Target, the sulfur relay protein DsrH from Piscirickettsiaceae (possibly one domain of it): MLFILNKNNCIARMHIENAAKGDIILLIEEAVYAAIENNQPRLASDAKVYALEPDMQARGITAKQCQCDTEYVDYNGFVELVATNNPVRSAF

Starting nanobody: QVQLVESGGGLVQSGDSLRLSCTASGRLSSFNRVGWYRQAPGKRRELVADIIFERPPRYADSVKGRFTISRDNTKDTVYLQMNSLKPEDTAVYYCNARLYRRPREYWGKGTQVTVSS

A model of the two together, with the target as the first chain:
Amino acid sequence: MLFILNKNNCIARMHIENAAKGDIILLIEEAVYAAIENNQPRLASDAKVYALEPDMQARGITAKQCQCDTEYVDYNGFVELVATNNPVRSAF
Amino acid sequence: QVQLVESGGGLVQSGDSLRLSCTASGRLSSFNRVGWYRQAPGKRRELVADIIFERPPRYADSVKGRFTISRDNTKDTVYLQMNSLKPEDTAVYYCNARLYRRPREYWGKGTQVTVSS
Repeated sequence: MLFILNKNNCIARMHIENAAKGDIILLIEEAVYAAIENNQPRLASDAKVYALEPDMQARGITAKQCQCDTEYVDYNGFVELVATNNPVRSAF
Repeated sequence: QVQLVESGGGLVQSGDSLRLSCTASGRLSSFNRVGWYRQAPGKRRELVADIIFERPPRYADSVKGRFTISRDNTKDTVYLQMNSLKPEDTAVYYCNARLYRRPREYWGKGTQVTVSS
């Protein structure tokens, strides 16, 4: 299941921590801060975690600051994730 | 569409060395992560080693000190040097690559490595 998170709050942390194998987490907007290595929750190894690169760049977050299993997508990659993963869940 | 082709597998004796190669049909530099996985009969596929762009290589604990992963972007090839091979290393070895900025992942068909005692 694809979870799109736009805030780095308790609800977002719950989704990241409880993600199962086969789940996909997409971090957008302020949720991209969850990818930074010293932040909790830890990105679970059982789920794929993507961060939207334009939102990372807008906030000055570099890949070197992030947990090593973080994957990145541009806007086209974001569209591809949504198009190929159903059902989608959003947490705002 | 990228194809990954592994080579260099075979039958060897315990203590021997092998070098695996994985050649990409496209530019290897387009991938954020490249690596080797292996699967023994009746077991799950497991990570052996990978390279995430610009970070030091990572290794499974069972192969640290014996195996070395490297990449040559000019030849579009990923290598796995396997030294001091053990019967436990017997498996099909798969090349894997993950595209930068897209949610796309590619696998090779695998190459058999068999280590006899």

The site on DsrH is rich in acids, including Glu37, Glu53, Asp69, Glu71, Asp74 and Glu80. Among them lie a loop bearing Cys68, a strand with Tyr72 and Val73, and a helix running through Asn76, Gly77 and Leu81, near Tyr50. Substituted residues are always the nanobody's, numbered sequentially rather than by an antibody scheme, and the partners they touch are the target's. All structures and binding effects here come from calculation, not experiment.

The first variant is R33H+R101N+R102K+P103S. Arg33 in CDR1 pairs with Asp69 and Glu71; in CDR3, Arg101 pairs with Glu53, Arg102 with Asp74, and Pro103 rests against Tyr50, Gly77, Glu80 and Leu81. This is a much poorer predicted binder, with no reliable placement on the target. Giving up salt bridges and the proline together may remove too many anchors.

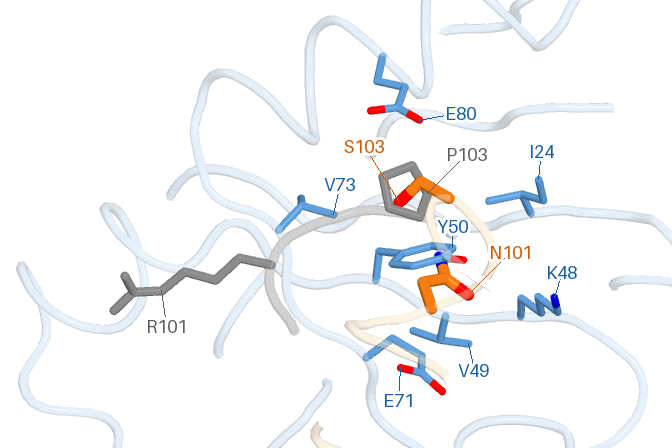
R101N and P103S laid onto the earlier design's pose near target Tyr50, Val73 and Glu80, with old side chains gray, new ones orange and target residues blue. Only one of the repeated predictions is pictured each time, with dashes for its possible hydrogen bonds; a bond that most other predictions lack is treated as absent in the text.

In N32H+R55K+R98H+R102F, Asn32 starts out grazing Glu71, Arg55 in CDR2 bonds to the Ala63 and Cys66 backbone, Arg98 pairs with Glu71, and Arg102 with Asp74. The combination is predicted to be beneficial and becomes the running best. His32 lies against Tyr72, Lys55 reaches Lys64, and His98 hydrogen-bonds to Glu71. Phe102 covers Asn76, Gly77 and Glu80 while its backbone bonds to that of Tyr72. Glycine leaves room for a ring to lie close to a helix, so better packing may outweigh the lost salt bridges.

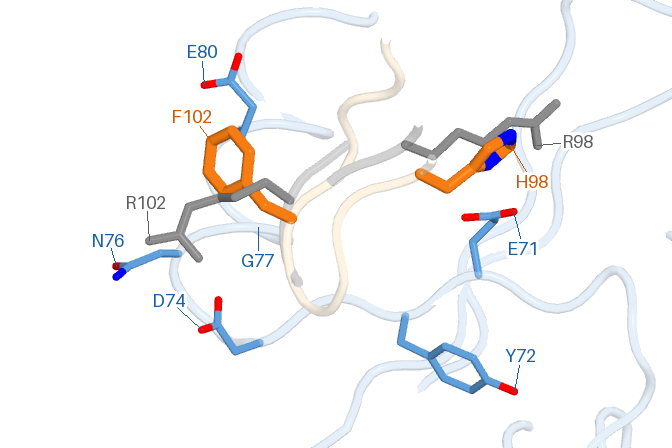
R102F and R98H with target Glu71, Tyr72, Asn76, Gly77 and Glu80.

S30D+Y100W+R101H changes Ser30, which has no lasting partner, Tyr100, which bonds to Glu53 and touches Tyr72, and Arg101, which pairs with Glu53. It is predicted to strengthen binding, and these substitutions are also carried forward. Trp100 spans Ala63 and Tyr72, while His101 hydrogen-bonds to Glu53 and keeps the backbone bonds to Tyr72 and Asp74. Asp30 makes no steady contact, and Lys55 gains a salt bridge to Glu37. The larger ring at 100 and compact polar ring at 101 plausibly fit better, though neither is tested alone.

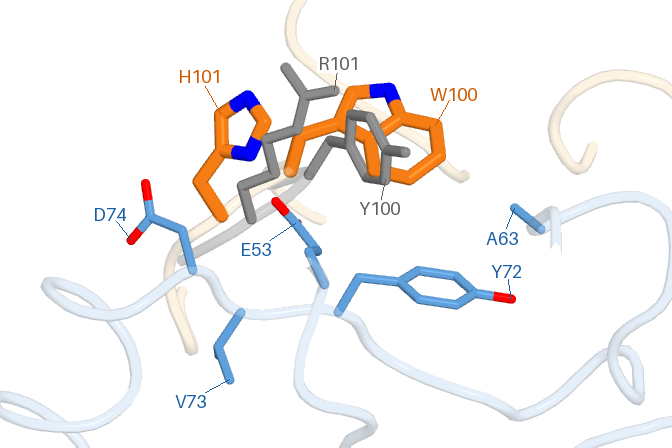
R101H and Y100W with target Glu53, Ala63, Tyr72 and Asp74.

Next comes I52A+L99E+F102V+P103Y. Ile52 touches Cys68, Leu99 brushes Tyr72, and Phe102 and Pro103 sit against the Gly77 helix. The set is predicted to be highly damaging. Ala52 still meets Cys68 and Tyr103 bonds to Asn85, but Val102 only skims the surface and Tyr103 leaves Val73 and Gly77. Looser packing, and another acid near an acidic site, may both count.

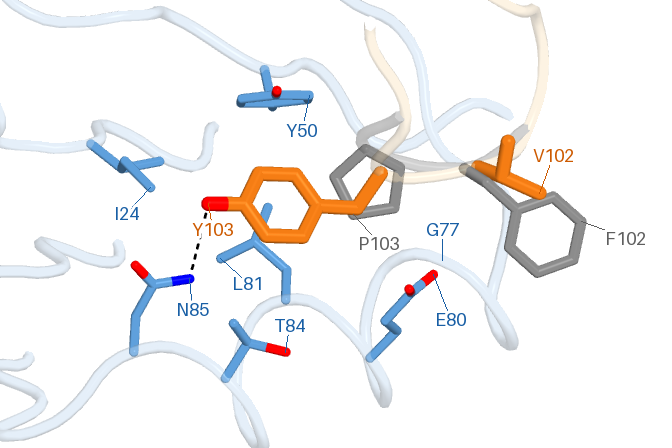
P103Y and F102V with target Tyr50, Gly77, Leu81 and Asn85.

H32K+H98R+H101Y replaces three histidines, two hydrogen-bonded to Glu71 and His101 to Glu53. Binding is predicted to weaken sharply. Lys32 shifts to the Thr70 backbone, Arg98 pairs with Glu71 but approaches the like-charged Lys48, and Tyr101 touches Glu53 without bonding to it. Added positive charge apparently cannot replace well-placed hydrogen bonds.

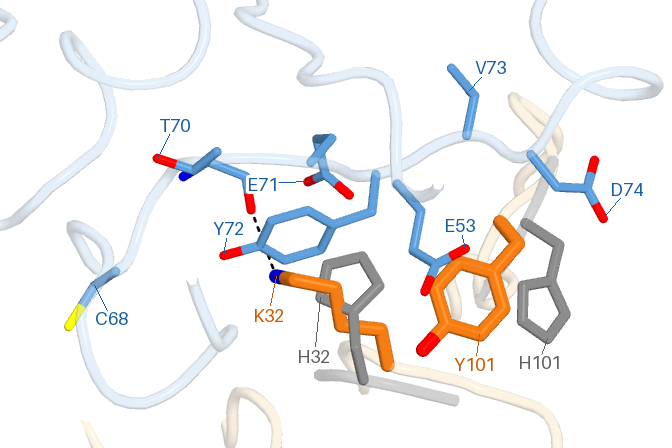
H101Y and H32K with target Glu53, Thr70, Glu71 and Tyr72.

I52L+W100Y+F102V+R104T alters Ile52 on Cys68, Trp100 on Ala63 and Tyr72, Phe102 on Asn76 and Gly77, and Arg104, which pairs with Glu80. The result is a far poorer predicted binder. Leu52 keeps its contact, but Tyr100 hardly reaches Tyr72, Val102 retains only Gly77, and Thr104 cannot form the salt bridge. The smaller side chains probably cover too little.

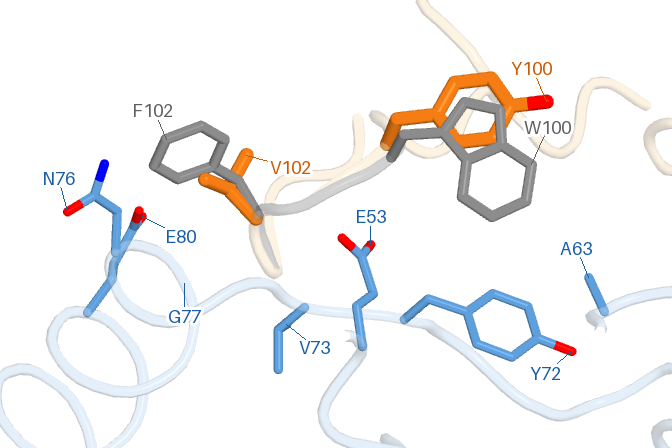
F102V and W100Y with target Ala63, Tyr72, Asn76 and Gly77.

H32R+L99D+W100N+F102V changes three residues that touch Tyr72, along with Phe102 on the helix. It is predicted to be strongly deleterious. Arg32 gains a salt bridge to Glu53, but Asp99 finds no partner, Asn100 makes only glancing contacts, and Val102 loses Asn76. The nanobody's His101 also loses its backbone bond to Tyr72, suggesting that the rings help seat the whole loop.

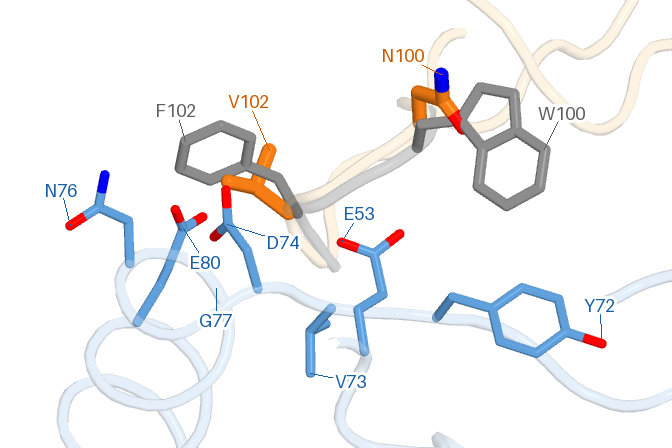
F102V and W100N with target Glu53, Tyr72, Asn76 and Gly77.

In I52L+R58S+F102G, the outgoing Ile52 and Arg58 both touch Cys68, Arg58 also pairs with Asp69, and Phe102 covers Gly77. These changes are predicted to weaken binding greatly, and no dependable complex emerges. Serine and glycine would presumably strip support from two separate parts of the site.

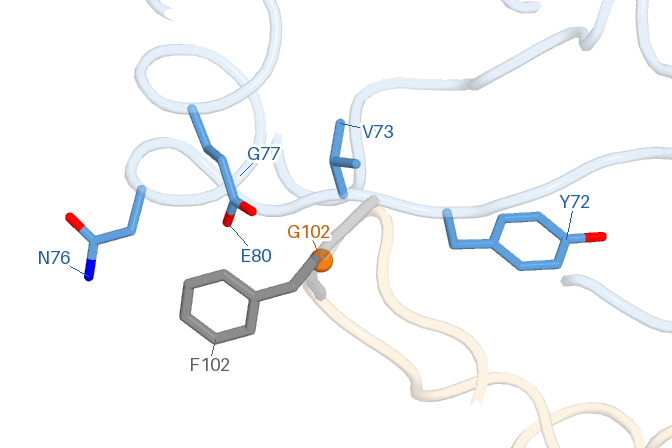
F102G with target Asn76, Gly77 and Glu80.

R33P+F53I+F102I+R104K involves Arg33 and Arg104, paired with Asp69 and Glu80, plus Phe53, which grazes Ala63, and Phe102 on the helix. The variant is a much poorer predicted binder. Neither Pro33 nor Lys104 holds a partner, Ile102 keeps only Asn76, and the nanobody's His32 loses Glu71 and Tyr72. Proline may distort CDR1, and lysine here does not reproduce arginine's salt bridge.

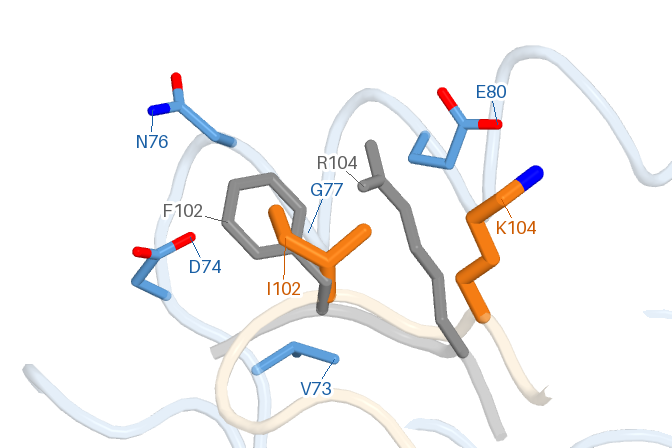
F102I and R104K with target Asn76, Gly77 and Glu80.

H32T+F102L+P103L exchanges the histidine on Glu71 and Tyr72 and both rings against the Gly77 helix. It is predicted to be very damaging, leaving the binding position uncertain. Leucine is nonpolar too, so ring shape and proline's backbone restraint may matter beyond hydrophobicity.

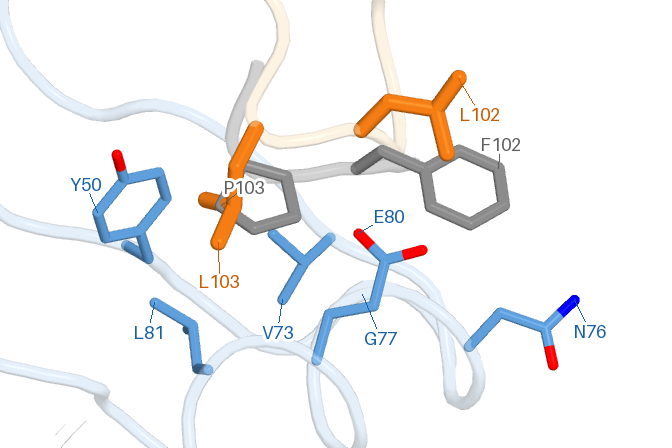
P103L and F102L with target Tyr50, Val73, Gly77 and Leu81.

K55R+L99P+F102V+P103A replaces Lys55, which pairs with Glu37 and bonds to the Lys64 and Cys66 backbone, Leu99 beside Tyr72, and Phe102 and Pro103 on the helix. This is a poorer predicted binder. Arg55 keeps Glu37 and Cys66, Val102 touches only lightly, and Ala103 retains Tyr50 and Leu81. The drop is milder than in the earlier Val102 variants, so their other substitutions likely contributed.

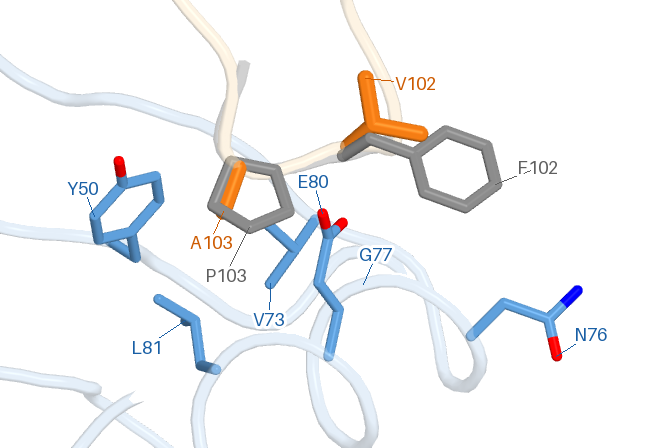
P103A and F102V with target Tyr50, Gly77 and Leu81.

H32N+W100F+H101R changes His32 on Glu71 and Tyr72, Trp100 on Ala63 and Tyr72, and His101 on Glu53. Binding is predicted to weaken substantially. Asn32 still bonds to Glu71 and Arg101 forms a salt bridge with Glu53, while Phe100 misses Ala63. With so much preserved, the contacts do not fully explain the size of the drop.

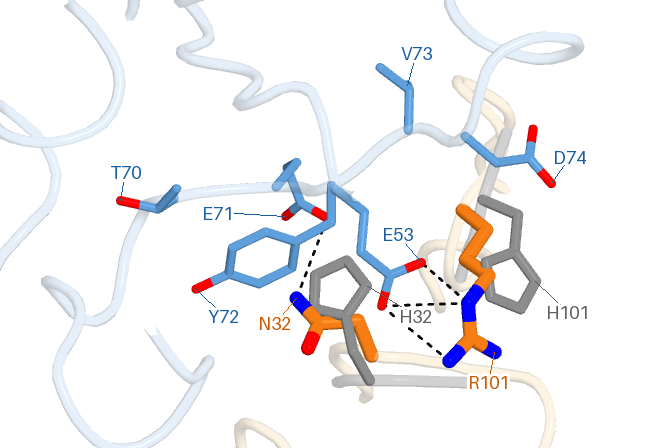
H101R and H32N with target Glu53, Glu71 and Tyr72.

E54Q+L99W+W100K+P103I alters Glu54 against Lys64, Leu99 and Trp100 at Tyr72, and Pro103 between Tyr50 and the helix. It is predicted to be severely deleterious, and the model cannot settle on a complex. Losing both tryptophan's broad face at 100 and proline's rigidity is a plausible cause.

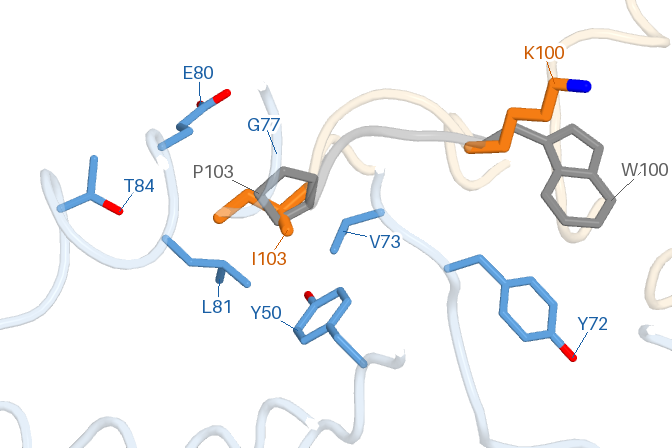
P103I and W100K with target Tyr50, Tyr72, Gly77 and Leu81.

K55D+L99I+F102Y+P103E changes the lysine paired with Glu37, the leucine brushing Tyr72, and the two helix-facing rings. It is a far poorer predicted binder, without a trustworthy docking arrangement. The new acids would face Glu37 and Glu80, so repulsion is likely, and the effect of Tyr102 cannot be separated.

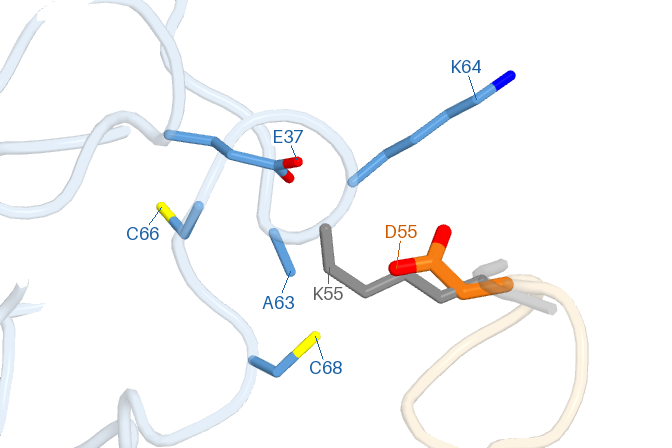
K55D laid onto the earlier design's pose near target Glu37, Lys64 and Cys66.

In K55R+H101D+P103Q, Lys55 begins paired with Glu37, His101 lies against Glu53 and Asp74, and Pro103 sits on Tyr50 and Leu81. The trio is predicted to be strongly damaging, with no clear bound position. Asp101 would lie beside two acids, and Gln103 would bring a polar group to a largely nonpolar patch.

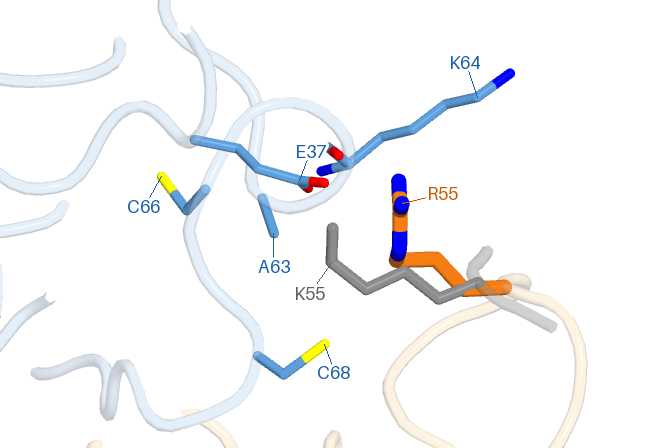
K55R laid onto the earlier design's pose near target Glu37, Lys64 and Cys66.

F53Y+H98R+H101Y replaces Phe53, lightly touching Ala63, and the histidines bonded to Glu71 and Glu53. It is predicted to weaken binding greatly. The new Tyr53 has no steady partner, Arg98 pairs with Glu71, and Tyr101 again lacks the hydrogen bonds to Glu53. Both variants containing H98R+H101Y fare badly, which implicates that pair without distinguishing its members.

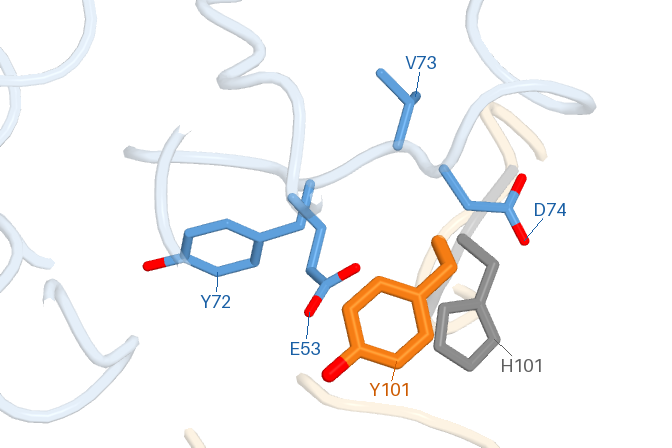
H101Y with target Glu53, Tyr72, Val73 and Asp74.

The best design overall carries S30D+N32H+R55K+R98H+Y100W+R101H+R102F. It is a much better predicted binder than the start, with a moderately confident interface.

Its sequence: QVQLVESGGGLVQSGDSLRLSCTASGRLSDFHRVGWYRQAPGKRRELVADIIFEKPPRYADSVKGRFTISRDNTKDTVYLQMNSLKPEDTAVYYCNAHLWHFPREYWGKGTQVTVSS

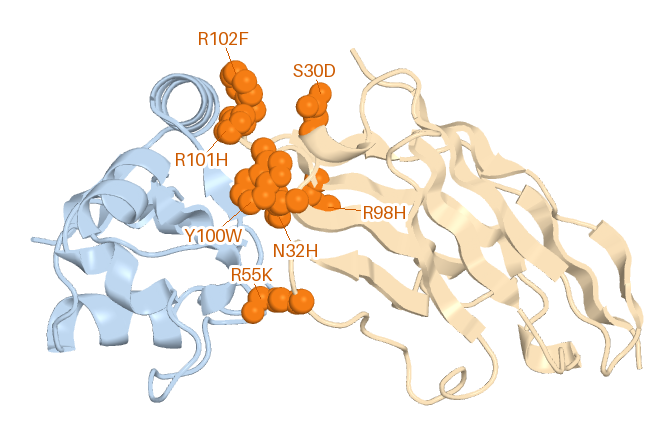
The whole final complex, with the target pale blue, the nanobody pale orange and side chains that differ from the start as orange spheres.

The predictions favor a CDR3 built around rings: Trp100 over Ala63 and Tyr72, His101 bonded to Glu53 with its backbone paired to Tyr72 and Asp74, Phe102 over Asn76 and Gly77, and Pro103 against Tyr50, Val73 and Leu81. At Glu71 they favor hydrogen-bonding histidines at 32 and 98. Around this core, Ile52 touches Cys68, and salt bridges join Arg33 and Arg58 to Asp69, Lys55 to Glu37, Arg104 to Glu80 and Glu105 to Lys48. They disfavor shrinking the rings at 100 and 102, replacing Pro103, placing acids opposite the target's own, and trading the histidines for basic residues simply because the site is acidic. Since every variant combines substitutions, each single-position preference remains an inference.